The target is the CRISPR system Cms protein Csm2 from Desulfobacterales.

Target sequence: MNFWKDKEKGHVNAELFSKEAERMAEKLGNEGKNFKGKIDKNKSSQIRKFYDELVRLADEVRHAPERWPLIEPRVHMLVAKAAYASGRGLVSDGFRGFIQDGATSVSNPEELQIWKDYFESIIGFFKMKYPKD

Starting nanobody (VHH), numbered sequentially along the chain: QVQLVESGGGLVQAGGSLRLSCAASGITSSIYESGWYRQAPGKERELVAGIDVGSGDTYYADSVKGRFTISRDNAKNTVYLQMNSLKPEDTAVYYCAAKLRTNPTKIYWGQGTQVTVSS

Computed backbone of the complex, before any changes:
Amino acid sequence: MNFWKDKEKGHVNAELFSKEAERMAEKLGNEGKNFKGKIDKNKSSQIRKFYDELVRLADEVRHAPERWPLIEPRVHMLVAKAAYASGRGLVSDGFRGFIQDGATSVSNPEELQIWKDYFESIIGFFKMKYPKD
Amino acid sequence: QVQLVESGGGLVQAGGSLRLSCAASGITSSIYESGWYRQAPGKERELVAGIDVGSGDTYYADSVKGRFTISRDNAKNTVYLQMNSLKPEDTAVYYCAAKLRTNPTKIYWGQGTQVTVSS
Repeated sequence: MNFWKDKEKGHVNAELFSKEAERMAEKLGNEGKNFKGKIDKNKSSQIRKFYDELVRLADEVRHAPERWPLIEPRVHMLVAKAAYASGRGLVSDGFRGFIQDGATSVSNPEELQIWKDYFESIIGFFKMKYPKD
Repeated sequence: QVQLVESGGGLVQAGGSLRLSCAASGITSSIYESGWYRQAPGKERELVAGIDVGSGDTYYADSVKGRFTISRDNAKNTVYLQMNSLKPEDTAVYYCAAKLRTNPTKIYWGQGTQVTVSS
């Protein structure tokens, strides 16, 4: 997961929130469709559970950045939760991979915020394309 | 790679029943969705029934709902289609279909089995 256009200058990769988020939303929709074309994996309700937890973690570390060493393990716990959801057939392997890539790429509070915003953008494009799942 | 082999097709009178089987081999642990399609002469291949391997949830085309039942034996990597109250319009080649976890946008197909329903 590529958070930075220029890390030394603090320039975030803006394509995460547009081109890349739209591409990921399309991928998750295509992976989540059953043979009837209906979303039965990667439903908004399932992927939002992960987003909501990420928001909580991002809010905690934003208010208290010194707590990052305590929050980082909870970010990694999302990997196991995604694996469990994938094994239950609730999310696609591509979604599990997205959570794993994000959780293992984030190394500081700022990157957690970037990942949260990227995930929010993905949900926005997903809801636009699949408003009634 | 997954390979799908259908069996159980044949000739049956209207009102009769048939049970189709589809045995999967290869990387079957990656199968997360199985289904049946059918294609009558001069028509497009259409979905008949599907089953989510993980949840066990099933779904059907409107034309077969209440008459056909899809099921799966996970231990045998086999999916079944119980077809009851068969009608002449059910005559088609029936194809087993699978989606793999590793490439869920690709559909793997069997060779097909003929079902013929006579009046």

All structures and effects described here are computed, and none has been measured in a laboratory.

## Variant 1: Gly54→Tyr

The CDR2 replacement Gly54→Tyr gives a predicted gain in binding. Glycine has no side chain and only grazes target Arg88, whereas tyrosine packs against both Arg88 and Gly89. The ring probably helps by covering surface that glycine leaves open. This variant becomes the parent, the design on which further replacements are made.

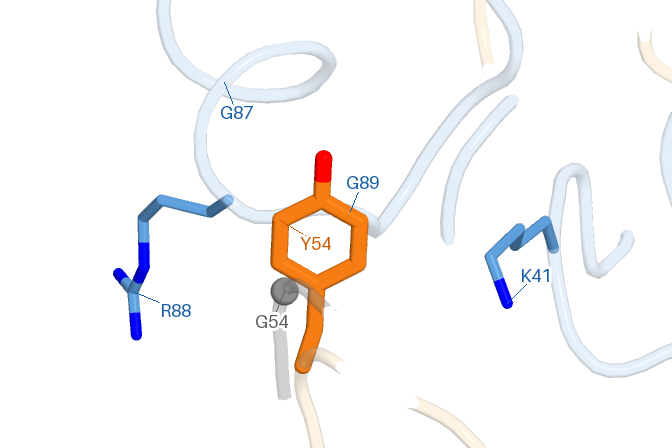
Gly54→Tyr near target Lys41, Gly87, Arg88 and Gly89, with the old side chain gray, the new one orange and target residues blue. The close-ups each come from a single predicted structure, whose polar contacts are dashed; the text goes by what most predictions agree on, which may be fewer bonds.

## Variant 2: Asp52→Asn + Ile107→Thr

With Asp52→Asn + Ile107→Thr, the nanobody is predicted to bind more tightly. In CDR2, Asp52 forms a salt bridge with target Lys41 but lies close to the like charge of target Asp40. Neutral asparagine gives up the bridge and hydrogen-bonds to Asp40. In CDR3, threonine retains little of isoleucine's packing on target Phe35. Relief of charge repulsion is a plausible source of the gain, although the replacements are not separated. Both are carried forward.

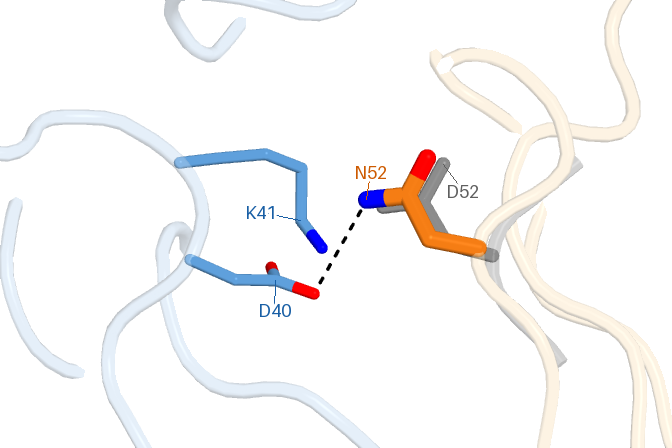
Asp52→Asn beside target Asp40 and Lys41.

## Variant 3: Tyr54→Arg + Arg101→Thr

Tyr54→Arg + Arg101→Thr produces a large predicted loss. Arg54 still packs on target Gly89 but no longer on Arg88, whose positive charge may repel it. In CDR3, Arg101 lightly touches target Ser86 and Asp93, and threonine keeps only the marginal contact with Asp93. The hydrogen bond from binder Asn52 to target Asp40 also disappears. Either replacement could be responsible, and the parent is retained.

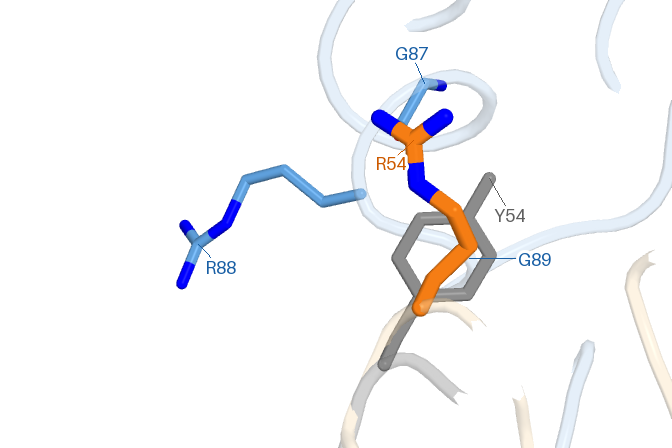
Tyr54→Arg beside target Gly87, Arg88 and Gly89.

## Variant 4: Asn52→Arg

Asn52→Arg is computed to be strongly unfavorable and is discarded. The parent's asparagine hydrogen-bonds to target Asp40, but the variant has no reliable binding pose from which to read new contacts. Although arginine could in principle pair with Asp40, it may be too long for the site and would bring positive charge near target Lys41.

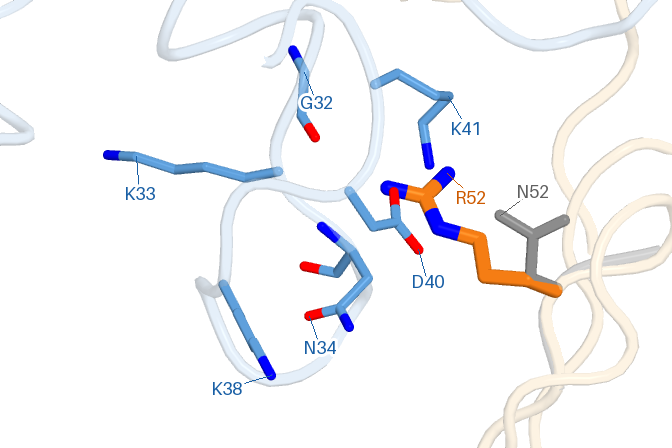
Asn52→Arg laid onto the parent's pose, near target Asp40 and Lys41.

## Variant 5: Glu33→Leu + Ala97→Arg

A large predicted loss follows Glu33→Leu + Ala97→Arg, and neither is kept. In the parent, Glu33 of CDR1 packs on target Asn34 and Phe35 and forms a salt bridge with Lys41, despite lying near Asp40. Ala97 of CDR3 also packs on Phe35. The variant cannot be placed on the target with confidence. Leucine cannot form the salt bridge and arginine may crowd the ring, but their effects are not distinguishable.

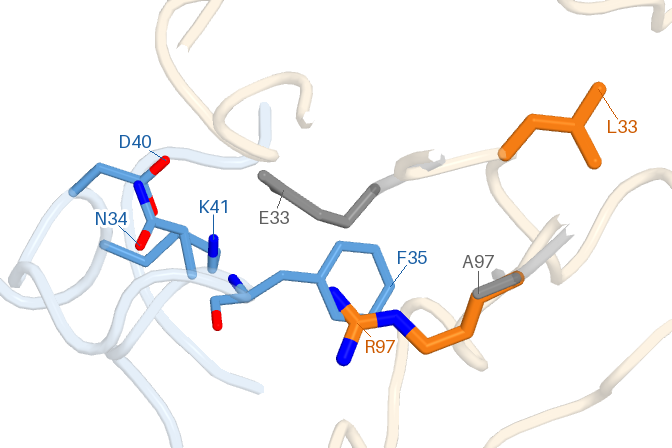
Glu33→Leu + Ala97→Arg laid onto the parent's pose, with target Asn34, Phe35, Asp40 and Lys41.

## Variant 6: Gly35→Val

Gly35→Val, in CDR1, is predicted to weaken binding greatly. Valine packs on target Phe35, which glycine only brushes, but the surrounding interface shifts. Binder Leu47 loses Phe35, Glu33 loses its salt bridge to target Lys41, and Tyr32 loses its hydrogen bond to the target Glu31 backbone. New contacts from binder Tyr32, Glu33 and Thr107 evidently do not compensate. Glycine, which probably leaves room for the ring, is retained.

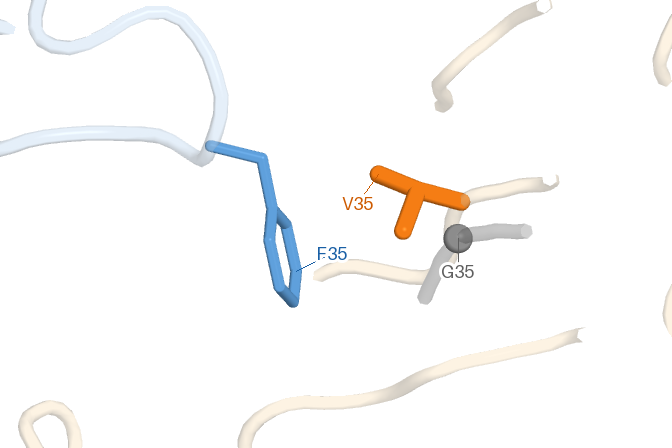
Binder Gly35→Val beside target Phe35.

## Variant 7: Tyr54→Gln + Pro104→Asn

The variant carrying Tyr54→Gln + Pro104→Asn is predicted to bind far more weakly. Gln54 trades packing on target Arg88 and Gly89 for a hydrogen bond to the Arg88 backbone. In CDR3, Asn104 keeps proline's contact with target Glu31, adds Ser92 and hydrogen-bonds to Lys41. Meanwhile, binder Glu33 exchanges its Lys41 salt bridge for a bond to the target Phe35 backbone, and binder Tyr32 loses its bond to Glu31. Lost ring packing or a more flexible CDR3 could each outweigh the new bonds. The parent stands.

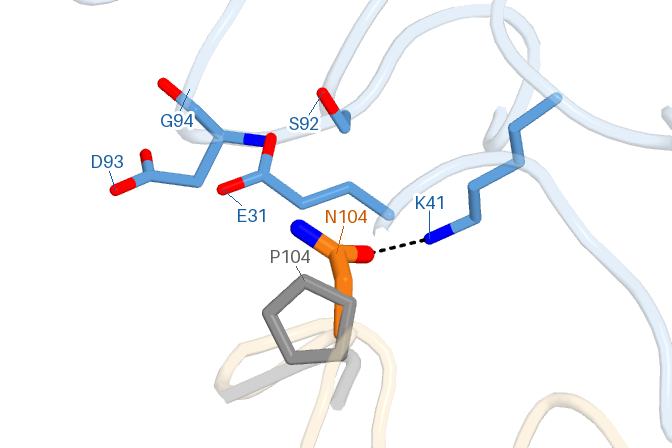
Pro104→Asn near target Glu31, Lys41 and Ser92.

## Variant 8: Tyr32→Asn + Thr107→His

Tyr32→Asn + Thr107→His leaves predicted binding essentially unchanged. In CDR1, Asn32 still packs on target Lys41 but lacks tyrosine's hydrogen bond to the Glu31 backbone. His107 packs on target Phe35, which threonine scarcely reaches. The two effects may cancel, or both may be small, and neither replacement is adopted.

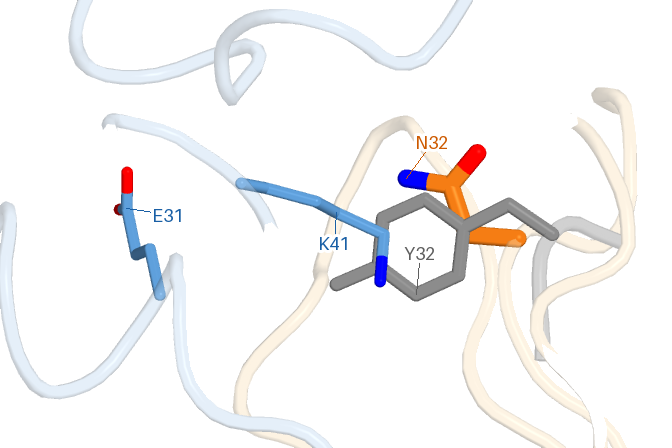
Tyr32→Asn beside target Glu31 and Lys41.

## Variant 9: Tyr59→Ser

Tyr59→Ser, in CDR2, causes a large predicted loss. Tyrosine lies along target Asn34, Phe35 and Lys36 and hydrogen-bonds to the Phe35 backbone, while serine makes only faint contact with Lys36. Binder Glu33 gains a bond to that backbone but loses its salt bridge to target Lys41, and binder Thr107 gains packing on Phe35. Serine appears too short to hold this target loop, so tyrosine stays.

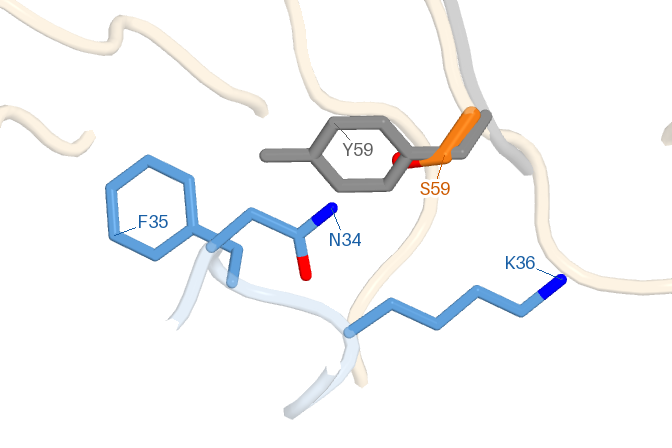
Tyr59→Ser beside target Asn34, Phe35 and Lys36.

## Variant 10: Ser34→Glu

Ser34→Glu is computed to be about neutral and is not carried forward. Both side chains at this CDR1 position make only marginal contact with target Phe35. The added length and charge find no new partner on the target, which probably accounts for the lack of effect.

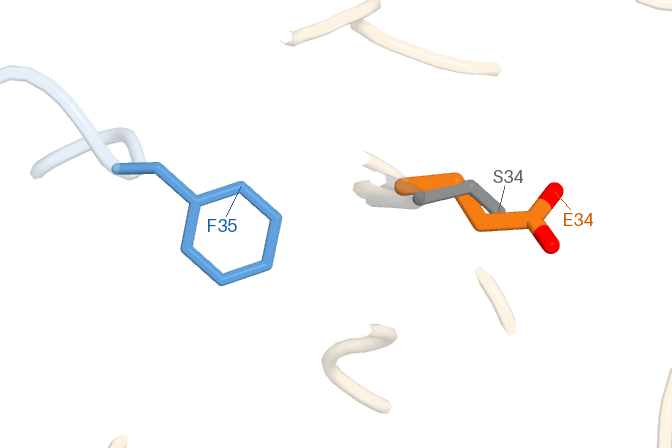
Ser34→Glu near target Phe35.

## Variant 11: Arg101→Ile

Arg101→Ile is predicted to weaken binding, and the parent keeps arginine. Both residues only skim target Ser86 and Asp93, so the contacts do not explain the loss. Longer-range attraction between arginine and Asp93 may contribute, which would also fit the loss in the variant containing Thr101.

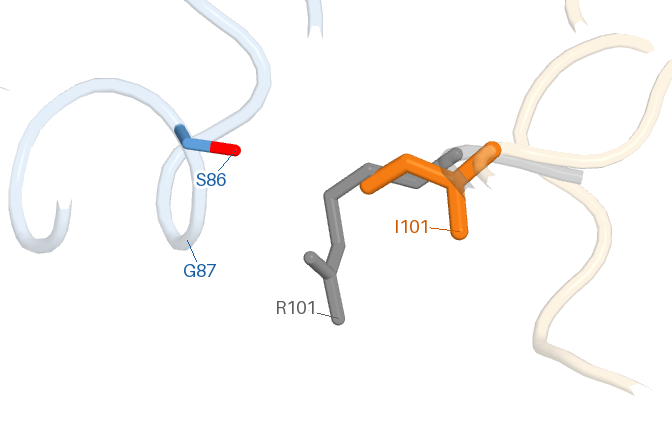
Arg101→Ile near target Ser86 and Gly87.

## Variant 12: Tyr54→Leu + Arg101→Ile

Tyr54→Leu + Arg101→Ile is computed to be unfavorable and is not kept. Leucine preserves tyrosine's packing on target Arg88 and Gly89, and Ile101 again stays at the fringe of Ser86 and Asp93. Since Arg101→Ile alone gives a broadly similar loss, leucine may cost little. This suggests that position 54 needs packing bulk more than an aromatic ring specifically.

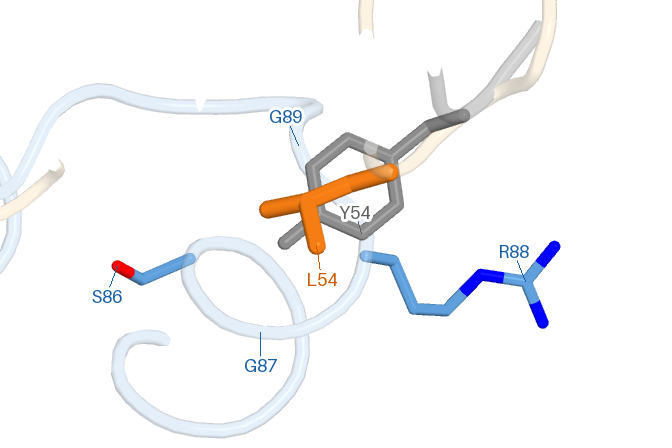
Tyr54→Leu beside target Ser86, Gly87, Arg88 and Gly89.

## Variant 13: Thr107→Val

Predicted binding holds steady with Thr107→Val. Valine swaps threonine's hydroxyl for a methyl group and turns a glancing contact with target Phe35 into packing. Together with the histidine variant, this suggests that extra contact from position 107 adds little. Threonine remains in the parent.

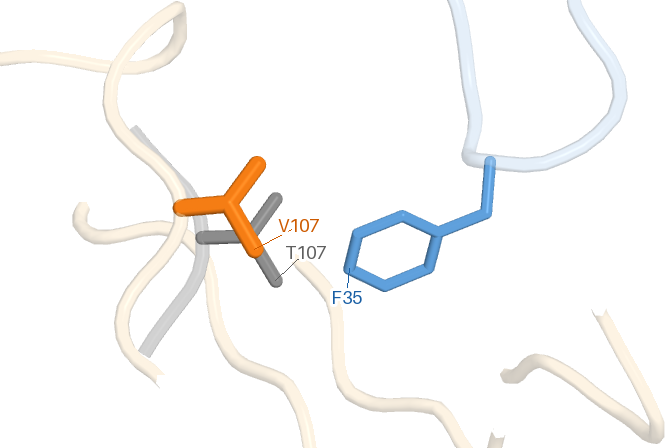
Thr107→Val beside target Phe35.

## Variant 14: Tyr59→Asn

With Tyr59→Asn, the nanobody is predicted to bind much more weakly. Asparagine packs on target Lys36 but loses Asn34, Phe35 and the backbone hydrogen bond. Binder Glu33 again trades its Lys41 salt bridge for a bond to the Phe35 backbone, and binder Tyr32 loses its bond to target Glu31. As with serine, a small polar group seems unable to match the reach and flat surface of tyrosine, which is retained.

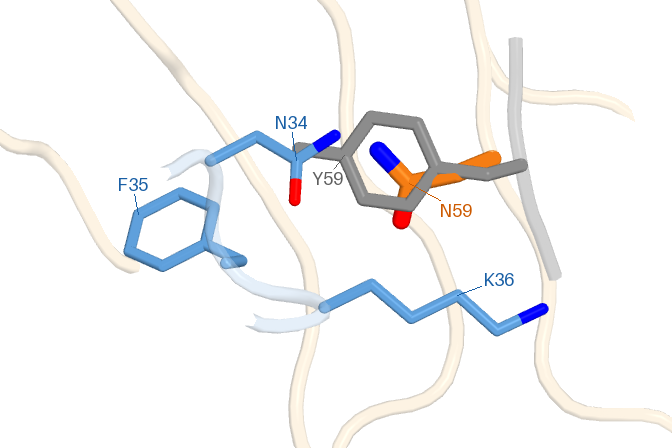
Tyr59→Asn beside target Asn34, Phe35 and Lys36.

## Variant 15: Gly35→Met

Gly35→Met brings a large predicted loss and is dropped. The parent's glycine sits just within reach of target Phe35, and with methionine no dependable pose emerges. Both branched valine and flexible methionine are thus poorly tolerated, supporting the inference that the target ring needs this space.

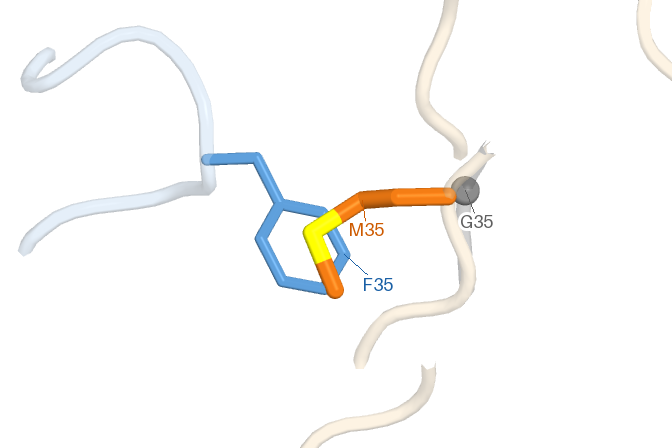
Binder Gly35→Met laid onto the parent's pose, beside target Phe35.

## Variant 16: Ala97→Tyr

Ala97→Tyr is computed to be highly unfavorable, so alanine stays. Its methyl group packs on target Phe35, whereas the pose of the tyrosine variant is too uncertain to assign contacts. A large side chain here probably obstructs the pocket for Phe35, consistent with the earlier variant containing Arg97.

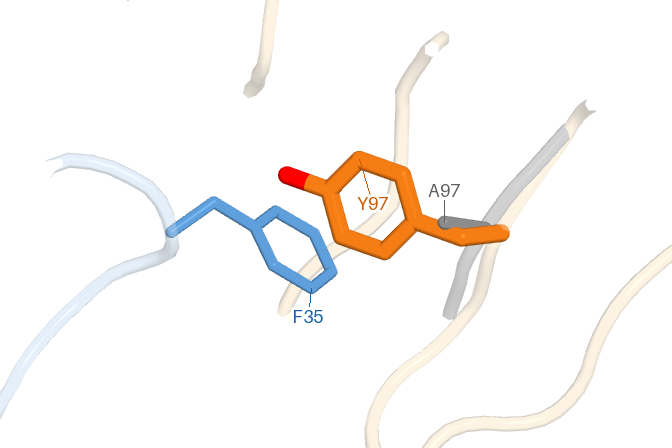
Ala97→Tyr laid onto the parent's pose, beside target Phe35.

## Variant 17: Tyr32→Trp

Tyr32→Trp is predicted to strengthen binding. Tryptophan gives up the hydrogen bond to the target Glu31 backbone, keeps the packing on Lys41, and extends to Gly89, Val91 and Ser92. Binder Arg101 also gains a hydrogen bond to target Ser86. The broader ring probably more than repays the lost bond, which the Asn32 variant also lacks without an overall penalty. This variant becomes the parent.

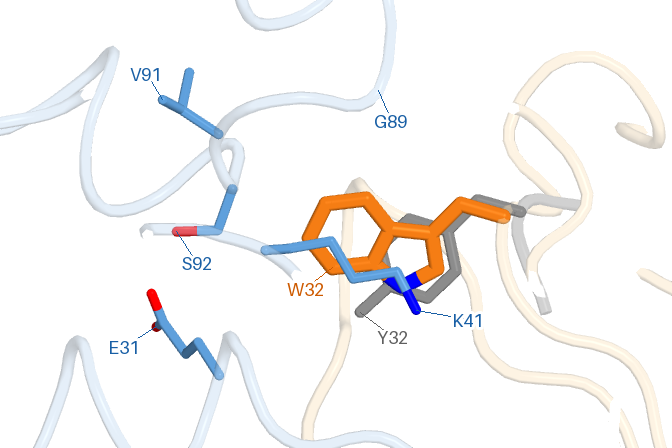
Tyr32→Trp among target Glu31, Lys41, Gly89, Val91 and Ser92.

## Variant 18: Glu33→Tyr + Lys99→Val

Glu33→Tyr + Lys99→Val is predicted to weaken binding severely, and the parent is retained. Glu33 and the CDR3 residue Lys99 both pack on target Phe35, and Glu33 also contacts Asn34 and pairs with Lys41. No credible pose is obtained for the variant. Loss of the salt bridge, crowding by tyrosine or the shorter reach of valine could each contribute.

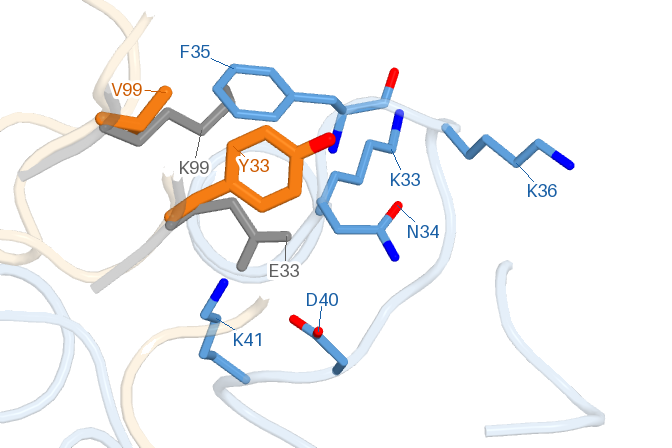
Glu33→Tyr + Lys99→Val laid onto the parent's pose, near target Asn34, Phe35, Asp40 and Lys41.

## Final design and target preferences

The best design carries Tyr32→Trp + Asp52→Asn + Gly54→Tyr + Ile107→Thr. It has a confidently modelled interface and is predicted to bind far more tightly than the starting nanobody.

Final sequence: QVQLVESGGGLVQAGGSLRLSCAASGITSSIWESGWYRQAPGKERELVAGINVYSGDTYYADSVKGRFTISRDNAKNTVYLQMNSLKPEDTAVYYCAAKLRTNPTKTYWGQGTQVTVSS

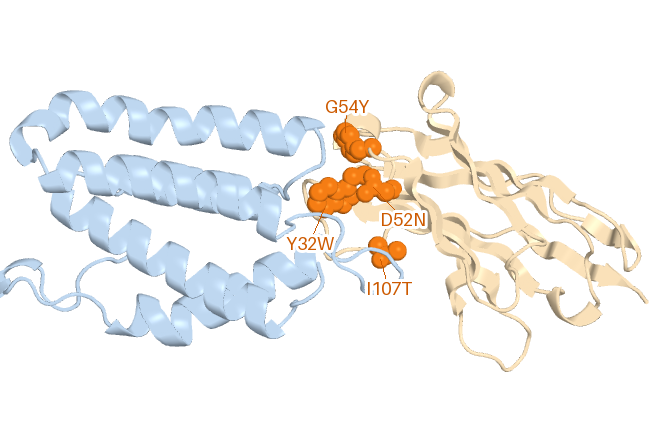
The final complex, with the target pale blue, the binder pale orange and side chains that differ from the start as orange spheres.

The predictions favor a binder that encloses target Phe35 without crowding it. Binder Glu33, Tyr37, Leu47, Tyr59, Ala97 and Lys99 pack around this ring. Positions 35 and 97 do best as glycine and alanine, and position 59 favors tyrosine, which spans the target loop and hydrogen-bonds to its backbone.

Near target Asp40 and Lys41, the favored arrangement is a neutral hydrogen-bonding asparagine at binder position 52, with Glu33 supplying the salt bridge, although Glu33 is only replaced in combination. Added bulk is predicted to help around target Gly89, through Trp32 and Tyr54. Arginine is preferred at binder position 101, while positions 34 and 107 appear tolerant.

The replacements to avoid, on these predictions, are larger side chains at binder positions 35 and 97, small polar residues at 59, arginine at 52 and isoleucine at 101. New contacts offer no predicted benefit in the variants that also disturb the packing around target Phe35 or the salt bridge to Lys41.